# Tuning a minibinder against the bacterial immunity protein MXAN-0049

The target is a bacterial protein annotated as an Immunity MXAN-0049 protein domain-containing protein, and the sequence used here may be just one domain of it. The binding site consists mostly of loops, with a few strand residues, and mixes charged, polar and hydrophobic side chains.

Target sequence: MEIMRQFYKLLQEDDRKLYATIEKGHEFDFWEEDIYKLPLEYPYKLKMVNGELKDYTGSRIRPIFSKKLRDIINEFVGEDEIEWIHLKVESKDGSSLDDAYVPRFKPVPHMFDVLNEELTILTSDGDIMVDRLSAEKTKDKHFIRLLENTLKNYVSQDLKKAMVKAKVTGVTYKKEKMYP

Starting minibinder, 71 residues: EKFWYIEKNGVEFLVNEDREAFLIEDNRIIYVHPFYDGDDVILQRGRRIIFVATGYELVMRDGEMVLEEIN

Computed backbone of the complex, before any changes:
Amino acid sequence: MEIMRQFYKLLQEDDRKLYATIEKGHEFDFWEEDIYKLPLEYPYKLKMVNGELKDYTGSRIRPIFSKKLRDIINEFVGEDEIEWIHLKVESKDGSSLDDAYVPRFKPVPHMFDVLNEELTILTSDGDIMVDRLSAEKTKDKHFIRLLENTLKNYVSQDLKKAMVKAKVTGVTYKKEKMYP
Amino acid sequence: EKFWYIEKNGVEFLVNEDREAFLIEDNRIIYVHPFYDGDDVILQRGRRIIFVATGYELVMRDGEMVLEEIN
């Protein structure tokens, strides 16, 4: 129990029907290390172009999180480890404006903080092609976001259970194989 | 890990179950960022658009990931 923690990858439910976009020229603000240049009150709003905002919503700038989902994660991960970039999301018809959040870890994470270095396969450019989560390196974690690949978010089994109990929307869970 | 090979308009790429994309170019595999914009599949590297398939979607059919024209 203490030695190994089971993780689940977060997958966007029905990718084709949920999509938020951002004003032209700002698509890369959340890319890799550039996210650390952003203010905590992000000045540009997103707009839904398909579907409605969920707790876990795919977007042009990666998954965005509802206040509900953020608050659940904060029960498992200390507020001194994650700061949340706050942004606004306009509904497709312009009738409403909602809050959403993107996590930013402190200190700046590196993939080998959580991945098995020997078993992970990298592309020619050093990006992650096949990620191999390390049971040893993740034994004290609940929420993992790979900065080098912003599509990958992982939650511990305990965090997953809390999300399911709270009926978090917009997400499904894929059990991950753990490695040394 | 399962990857599917897709070729369209002279662009070759691999896609995994999570719909991450990897360009095959000059005997190299290069991560590209995919955007599935409802009616388009867009592959982008940095600020450069590598591939656009207008009116196509990336879907799983009978255990295979395929690039399919939207009717």
């Amino acid at each position: 129990m203490e030695i190994m923690r089971q993780f689940y990858k977060l997958l966007q439910e029905d990718d084709r029907k949920l999509y938020a976009t951002i004003e032209k020229g700002h698509e890369f603000d959340f890319w890799e290390e550039d996210i650390y240049k952003l203010p905590l009150e992000y000045p540009y709003k997103l707009k839904m172009v398909n579907g409605e905002l969920k707790d876990y919503t795919g977007s042009r700038i990666r998954p965005i999180f509802s206040k509900k989902l953020r608050d659940i994660i904060n029960e498992f991960v200390g507020e001194d480890e994650i700061e949340w970039i706050h942004l606004k999301v306009e509904s497709k018809d312009g009738s409403s404006l909602d809050d959403a959040y993107v996590p930013r870890f402190k200190p700046v994470p590196h993939m080998f903080d959580v991945l098995n270095e020997e078993l992970t396969i990298l592309t020619s450019d050093g990006d992650i092609m096949v990620d191999r989560l390390s049971a040893e390196k993740t034994k004290d974690k609940h929420f993992i976001r790979l900065l080098e690949n912003t599509l990958k978010n992982y939650v511990s089994q305990d965090l997953k259970k809390a999300m399911v109990k709270a009926k978090v929307t917009g997400v499904t869970y894929k059990k991950e194989k753990m490695y040394p | 890990e399962k990857f599917w090979y897709i070729e369209k308009n002279g662009v070759e790429f691999l896609v995994n179950e999570d719909r991450e994309a990897f360009l095959i170019e000059d005997n190299r595999i290069i991560y590209v960022h995919p955007f599935y914009d409802g009616d388009d599949v867009i592959l982008q590297r940095g600020r450069r658009i590598i591939f656009v398939a207008t009116g196509y979607e990336l879907v799983m059919r009978d255990g295979e990931m395929v690039l399919e024209e939207i009717n």

All structures and outcomes below come from computation, and none has been checked at the bench. Each variant adds mutations to the baseline, meaning the best design so far, and is compared with it.

## 1. His33Arg + Glu57Arg + Glu64Arg

Q: Binder His33 rests against target Trp31 and hydrogen-bonds to target Arg62. Binder Glu57 grazes target Arg16, and binder Glu64 has no regular partner. What do three arginines do?

A: Predicted binding is about the same, so the baseline stays. Binder Arg33 keeps the contact with target Trp31 and hydrogen-bonds to the backbone of target Ile61, perhaps an even trade. The other two arginines make no lasting contact.

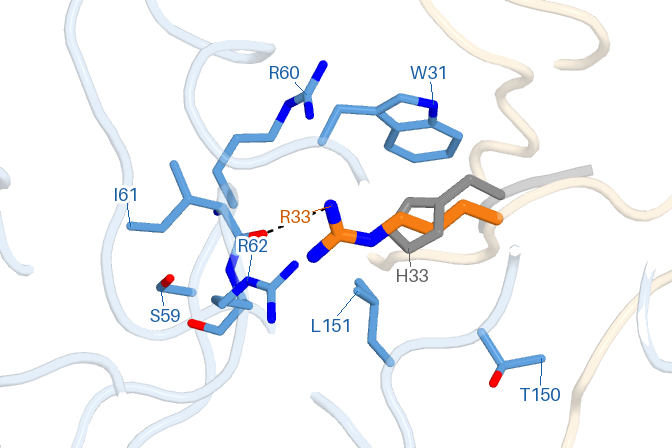
His33Arg, with the old side chain in gray, the new in orange and target residues, including Trp31, Ile61 and Arg62, in blue. Throughout, dashed lines are the polar contacts of just the one model drawn; only those that persist from model to model count as bonds in the text.

## 2. Glu17Phe + Phe22Ile

Q: Binder Glu17, in a loop, forms a salt bridge with target Lys174. Binder Phe22, on strand 3, lies against target Thr123 and Met129. How do phenylalanine and isoleucine fare in their places?

A: Predicted binding is far weaker, and the variant cannot be placed reliably on the target. Losing a charge pair, shrinking an aromatic contact or both could be responsible.

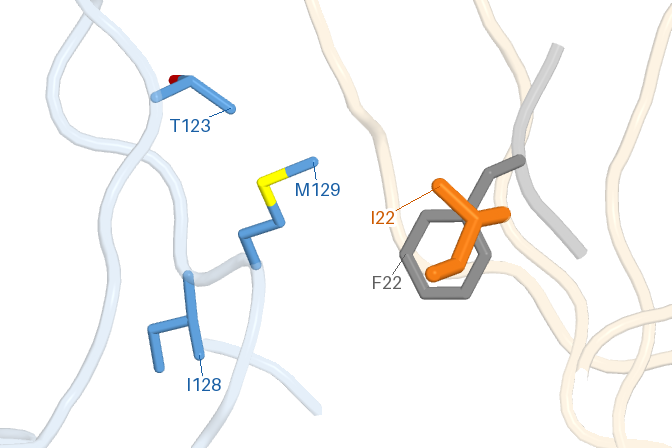
Phe22Ile beside target Thr123, Ile128 and Met129.

## 3. Glu1Ala + Pro34Asn + Arg47Leu

Q: Binder loop residues Glu1 and Arg47 touch target Val130 and Phe28, respectively, while binder Pro34 has no regular partner. What happens when all three change?

A: The variant underperforms badly in silico, with no dependable binding mode. Leucine cannot offer an aromatic ring the flat, charged group that arginine does, and removing proline may loosen strand 5, but neither effect is isolated.

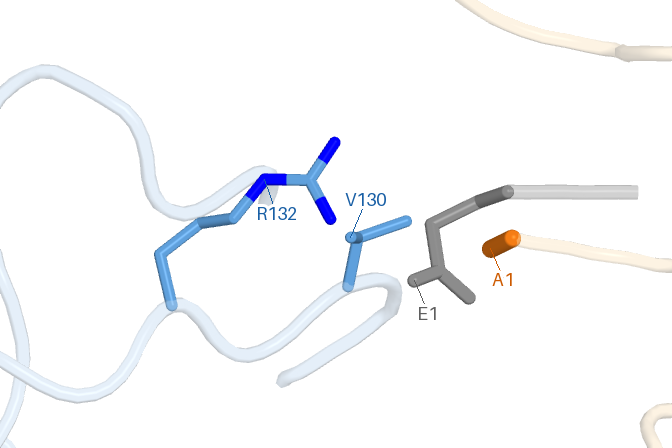
Glu1Ala near target Val130 and Arg132.

## 4. Glu20Lys + Tyr36Ile + Asp37Trp

Q: Binder Glu20 hydrogen-bonds to target Asn149 and pairs with target Lys152. Binder Tyr36 and Asp37, on strand 5, lack consistent contacts. What comes of a charge reversal plus two hydrophobic replacements?

A: Predicted affinity decreases. Binder Ile36 reaches target Arg16, and binder Trp37 meets target Leu18, Thr21 and Arg60. However, binder Lys20 sits close to target Lys152, and that repulsion may outweigh the added contacts.

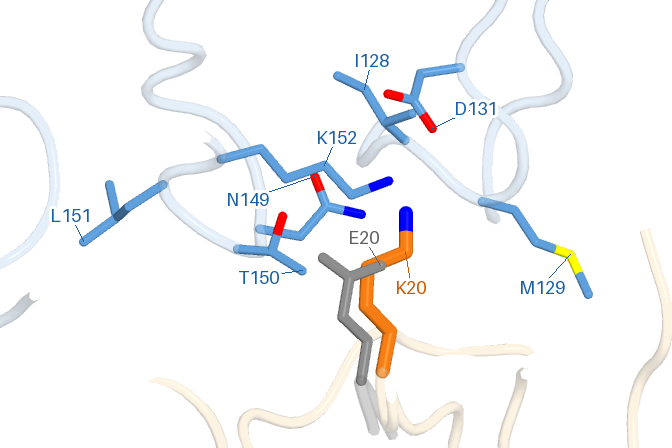
Glu20Lys with target residues including Asn149 and Lys152.

## 5. Arg28Gln + Gly38Gln + Glu57Asp

Q: Binder Arg28 forms a salt bridge with target Asp125, binder Gly38 has no regular partner, and binder Glu57 brushes target Arg16. Do two glutamines and a shorter acid matter?

A: Predicted affinity hardly moves, and the mutations are not kept. Binder Gln28 touches target Ser124, binder Asp57 pairs with target Arg16, and binder Ile49 meets target Phe28. These gains may offset the loss of the original bridge and of binder Glu20's hydrogen bond to target Asn149.

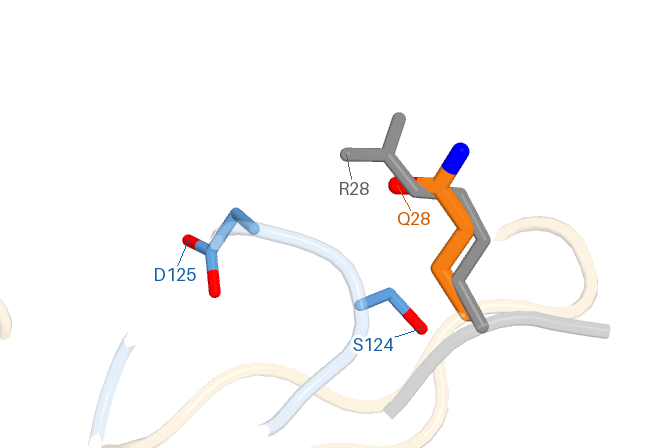
Arg28Gln next to target Ser124 and Asp125.

## 6. Glu1Asp + Phe3Glu + Arg47Tyr

Q: Binder Glu1 touches target Val130, binder Phe3 covers target Met129 and Val130, and binder Arg47 leans on target Phe28. How does a more acidic N-terminus work alongside a new tyrosine?

A: This variant is predicted to bind worse. Binder Asp1 gains a salt bridge with target Arg132, but binder Glu3 only skims target Met129. Target Phe28 meets binder Tyr47 while losing binder Gln44. Putting a charge on the hydrophobic patch is a likely cost.

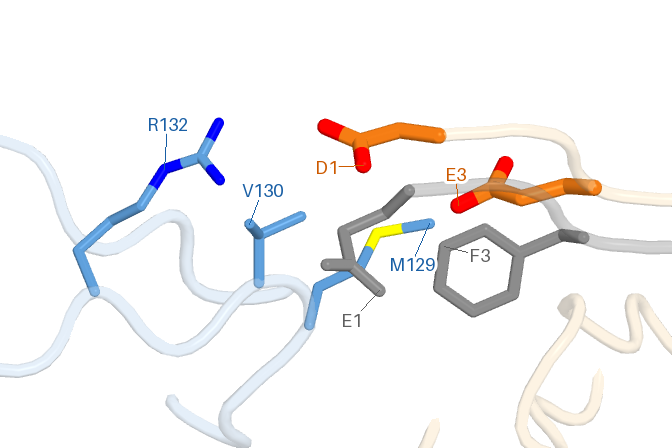
Glu1Asp + Phe3Glu with target Met129, Val130 and Arg132.

## 7. Phe13Met + Phe22Trp

Q: Binder Phe13, on strand 2, has no regular target contact, while binder Phe22 lies against target Thr123 and Met129. What do a flexible side chain and a larger ring bring?

A: Predicted binding is far stronger, and this becomes the baseline. Binder Trp22 stays against target Met129 and hydrogen-bonds to the backbone of target Ile128. Its ring NH, which phenylalanine lacks, plausibly explains the gain, though binder Met13 could contribute without a target contact.

Elsewhere, binder Glu1 meets target Arg132, and binder Asp18 settles against target Leu11 and Lys174. Binder Glu20 and Arg45 lose their respective links to target Asn149 and Asp125.

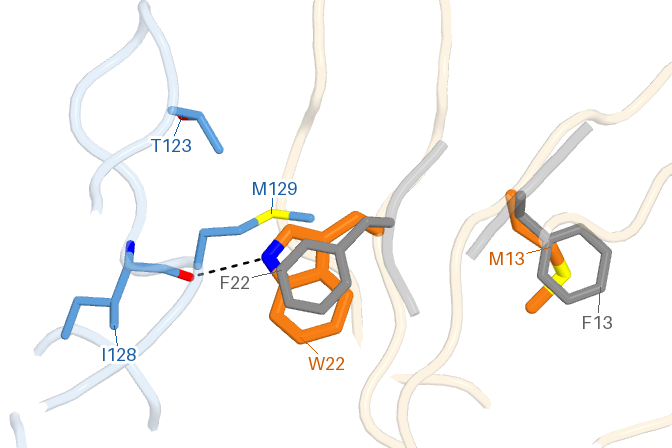
Phe22Trp + Phe13Met, shown with target Thr123, Ile128 and Met129.

## 8. Glu12Lys + Glu69Lys

Q: Binder Glu12 and Glu69, on strands 2 and 9, make no consistent target contact. Does reversing both charges register?

A: Predicted binding is essentially unchanged, and the baseline stands. Neither lysine engages the target, which may explain the tolerance. Binder Glu1, Arg19 and Asp37 ease away from target Arg132, Arg16 and Leu18, respectively, at no apparent cost.

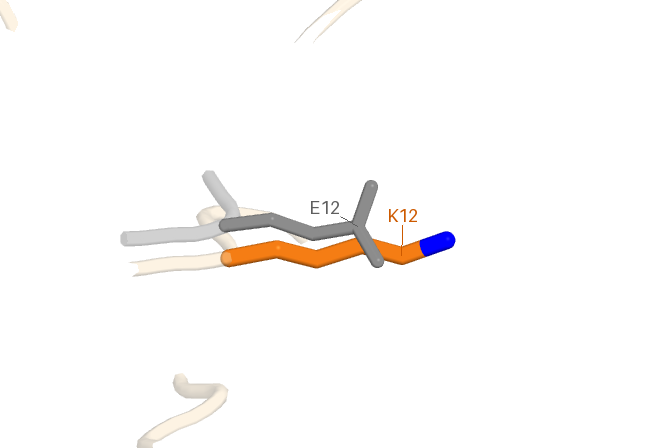
Glu12Lys, with no target residue near enough to draw.

## 9. Arg19Gln + Phe35Met + Arg45Trp

Q: Binder Arg19 pairs with target Asp15, bonds to its backbone and touches target Arg16. Binder Phe35 lies against target Arg60, and binder Arg45 touches target Trp31 and pairs with target Asp127. What if all three are replaced?

A: Predicted affinity decreases sharply. Binder Met35 still meets target Arg60, but binder Gln19 and Trp45 disengage, and links to target Arg132 and Thr150 also go. The two lost arginine salt bridges probably outweigh a new one between binder Arg47 and target Asp34.

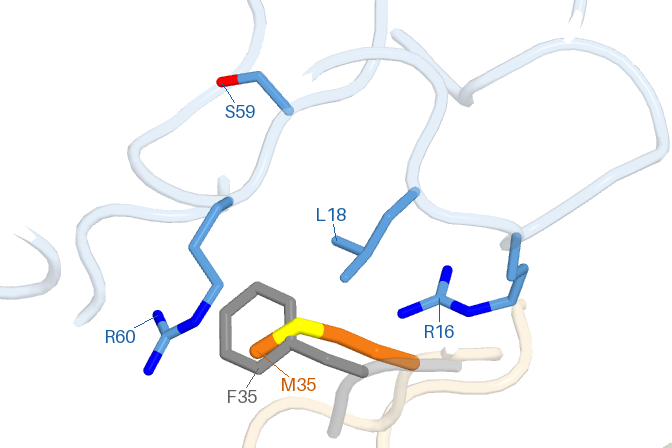
Phe35Met near target Arg16, Leu18, Ser59 and Arg60.

## 10. Met60Arg + Glu69Lys

Q: Neither Met60, on binder strand 8, nor binder Glu69 regularly touches the target. What does positive charge do at these positions?

A: The pair is predicted to impair binding severely. Neither new side chain finds a partner, while binder Glu1 and Asp18 lose close contact with target Arg132 and Leu11, respectively. The contacts do not explain so large a drop.

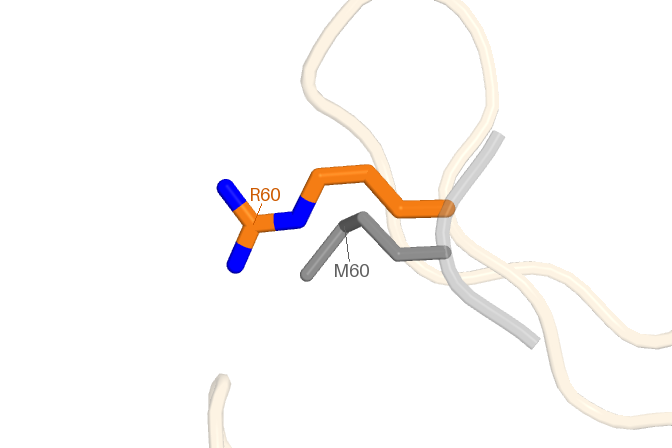
Met60Arg, with no target residue within drawing range.

## 11. Val32Ile + Arg45Lys

Q: Binder Val32 sits in a loop without a regular partner, while binder Arg45 engages target Trp31 and Asp127. How do two conservative mutations fare?

A: The variant is predicted to bind far worse, and its placement is uncertain. Lysine keeps the charge but lacks arginine's flat, multiply hydrogen-bonding tip, which may suit a ring and a carboxylate together. The bulkier isoleucine could also contribute.

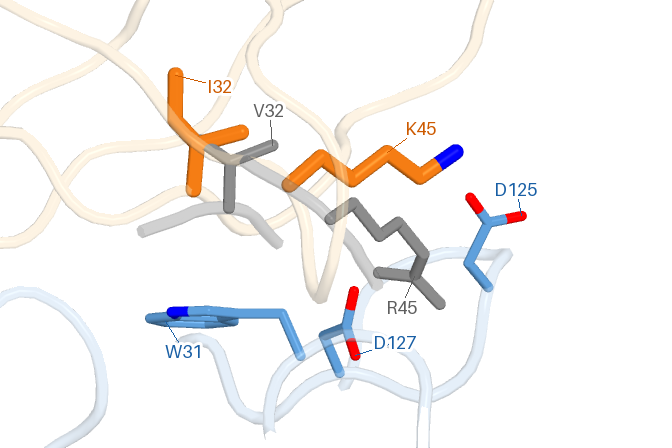
Arg45Lys + Val32Ile with target Trp31, Asp125 and Asp127.

## 12. Asp18Tyr + Arg28Asp

Q: Binder Asp18 bridges target Lys9 and Lys174 and touches target Leu11. Binder Arg28 pairs with target Asp125. What follows from removing one charge and reversing the other?

A: Predicted binding is much weaker, with no trustworthy arrangement of the complex. Tyrosine cannot balance the two lysines, and binder Asp28 may repel target Asp125.

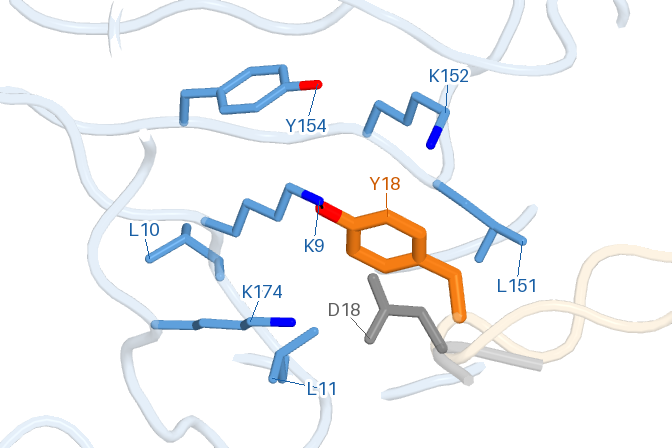
Asp18Tyr among target residues including Lys9, Leu11 and Lys174.

## 13. Asp18Asn + Gly46Ala

Q: Binder Asp18 pairs with target Lys9 and Lys174, while binder Gly46, in a loop, grazes target Phe28 and Trp31. What do an amide and an extra methyl group change?

A: Predicted affinity falls steeply, and no clear binding mode emerges. Asparagine has aspartate's size without its charge, again suggesting that the acid matters. Alanine might also strain or crowd the loop, so the cause remains open.

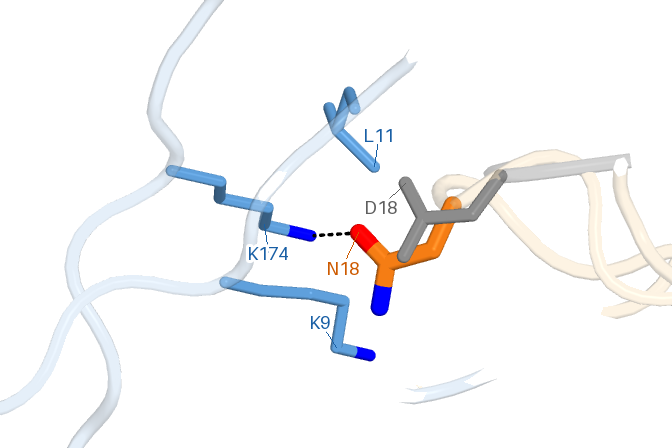
Asp18Asn beside target Lys9, Leu11 and Lys174.

## 14. Glu1Leu + Phe35Met + Arg47Leu

Q: Binder Glu1 touches target Val130 and pairs with target Arg132. Binder Phe35 and Arg47 meet target Arg60 and Phe28, respectively. How do nonaromatic, hydrophobic replacements perform?

A: They underperform heavily in silico, leaving the binder's position unresolved. The mutations remove a salt bridge and two pairings of arginine with an aromatic ring, any of which might matter.

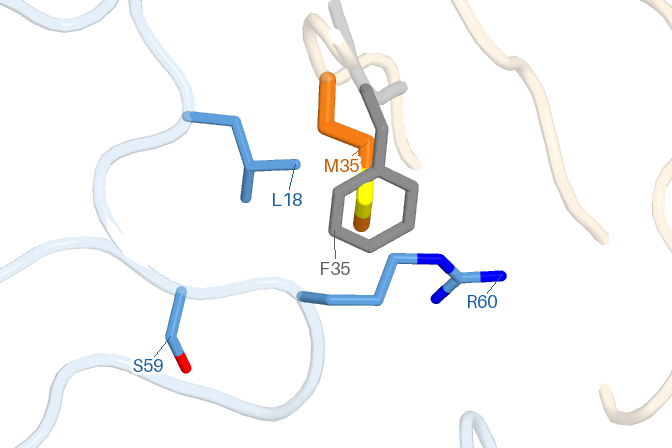
Phe35Met with target Leu18, Ser59 and Arg60.

## 15. Ile42Tyr + Phe51Leu + Met60Arg

Q: These positions lie on binder strands 6, 7 and 8. Binder Ile42 just brushes target Arg60, and the other two lack regular target contacts. What is the effect of changing them together?

A: Predicted affinity increases, making this the new baseline. None of the new side chains consistently touches the target. Instead, binder Tyr36 meets target Asp15, binder Asp39 pairs with target Arg16, and binder Gln44 reaches target Trp31, while some packing by binder Glu1, Asp18 and Arg19 fades.

A subtle adjustment of the binder's sheet could be responsible. Met60Arg also appears in variant 10, so its effect may depend on the mutations that accompany it.

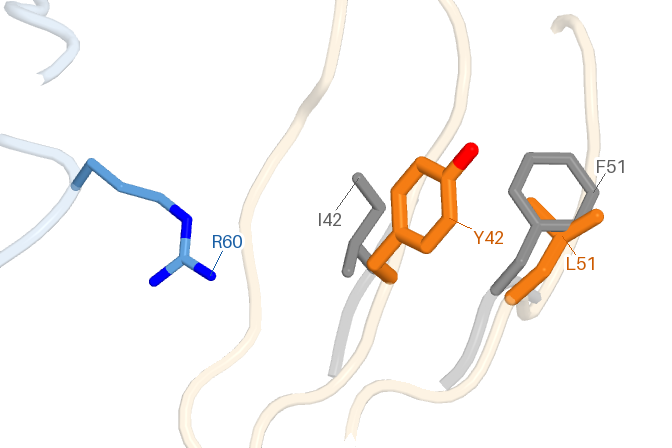
Ile42Tyr + Phe51Leu, shown with target Arg60.

## 16. Phe35Glu + Tyr36Glu + Gly38Glu

Q: Binder Phe35 rests on target Arg60, binder Tyr36 contacts target Asp15 and Arg16, and the backbone of binder Gly38 hydrogen-bonds to that same Arg16. Do three glutamates suit this arginine-rich surface?

A: They are predicted to impair binding greatly, and the complex has no reliable geometry. Opposite charge alone may not replace the broad contact of two rings, and the clustered acids could repel one another or target Asp15.

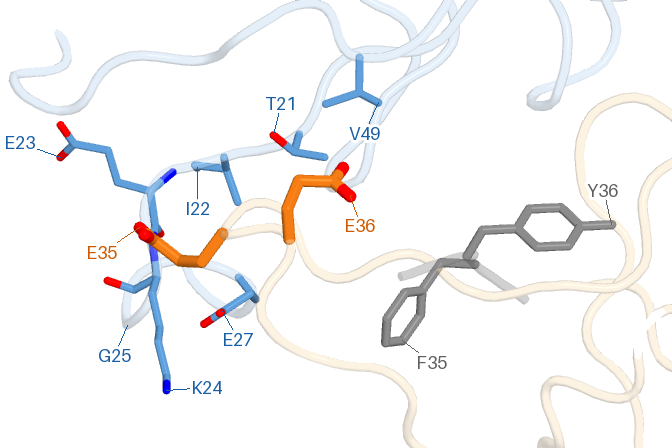
Tyr36Glu + Phe35Glu, overlaid on the baseline's pose, with target residues including Thr21, Glu23, Lys24 and Glu27.

## 17. Tyr36Asp + Arg47Asn

Q: Binder Tyr36 lies against target Asp15 and Arg16, and binder Arg47 against target Phe28. What happens with shorter polar side chains?

A: Predicted binding is weaker. Binder Asn47 retains target Phe28 and binder Arg45 gains contact with target Trp31, but binder Asp36 disengages and binder Asp39 loses its bridge to target Arg16. A looser hold on that target loop is the likely cost.

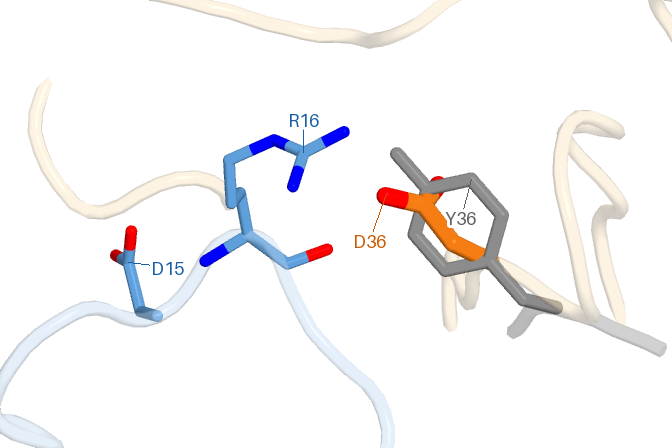
Tyr36Asp near target Asp15 and Arg16.

## 18. Arg28Val + Phe35Ile

Q: Binder Arg28 pairs with target Asp125, and binder Phe35 contacts target Arg60. How do branched hydrophobic residues compare?

A: The variant is predicted to bind much worse. Binder Val28 only skims target Ser124 and Asp125, while binder Ile35 still meets target Arg60. Binder Glu20, His33 and Asp39 lose polar links to target Lys9, Thr150 and Arg16, respectively. Variant 5 tolerates losing binder Arg28, so the missing ring or the branched shapes may matter more than that salt bridge.

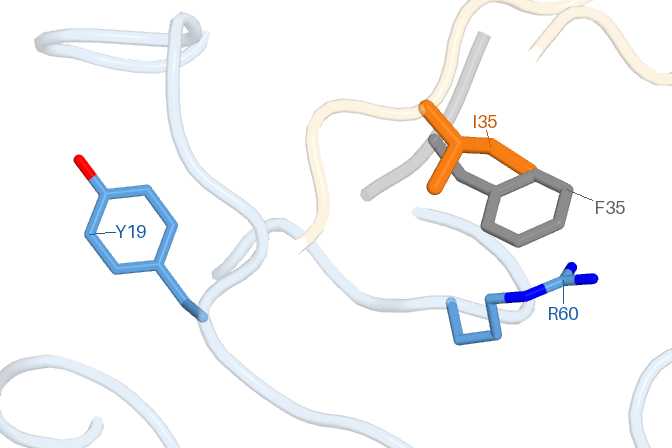
Phe35Ile beside target Tyr19 and Arg60.

## What this target wants from a binder

The best design is variant 15, which carries Phe13Met + Phe22Trp + Ile42Tyr + Phe51Leu + Met60Arg. Its interface is modelled with confidence, and its predicted binding is far stronger than the starting design's.

Final sequence: EKFWYIEKNGVEMLVNEDREAWLIEDNRIIYVHPFYDGDDVYLQRGRRIILVATGYELVRRDGEMVLEEIN

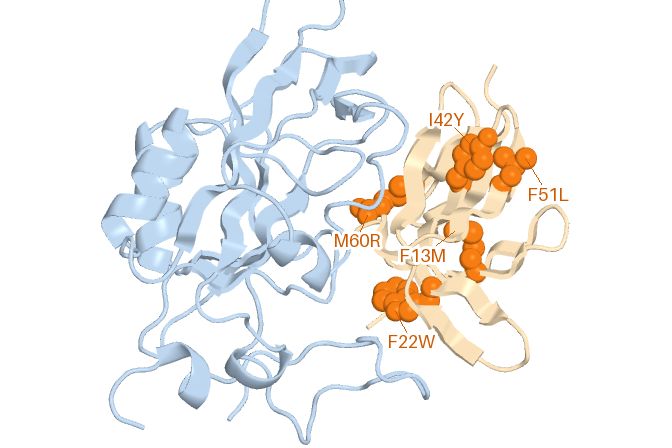
The final complex, with the target in pale blue, the binder in pale orange and side chains that differ from the start as orange spheres.

The predictions favor hydrophobic cover around target Met129, supplied by binder Phe3, Trp22 and Ile29, with the tryptophan also bonding to the target backbone. Binder Ile29 and Tyr31 add backbone hydrogen bonds, though neither is varied here. Aromatic rings appear preferable at binder positions 35 and 36, against target Arg60 and Arg16, while binder Gln44, Arg47 and Ile49 surround target Phe28.

They also favor matched charges. Binder acids at 17, 18 and 20 face the cluster of target Lys9, Lys152 and Lys174, and binder Asp39 and Glu57 pair with target Arg16. Binder Arg45 and Arg28 meet target Asp127 and Asp125, with position 28 appearing the more tolerant.

The changes to avoid, according to these predictions, are neutralizing or reversing the acids facing the lysines, trading interface rings for acids or smaller side chains, and assuming that lysine can replace binder Arg45. Positions outside the interface can shift predicted binding either way, and because every variant combines mutations, each single-residue preference remains an inference.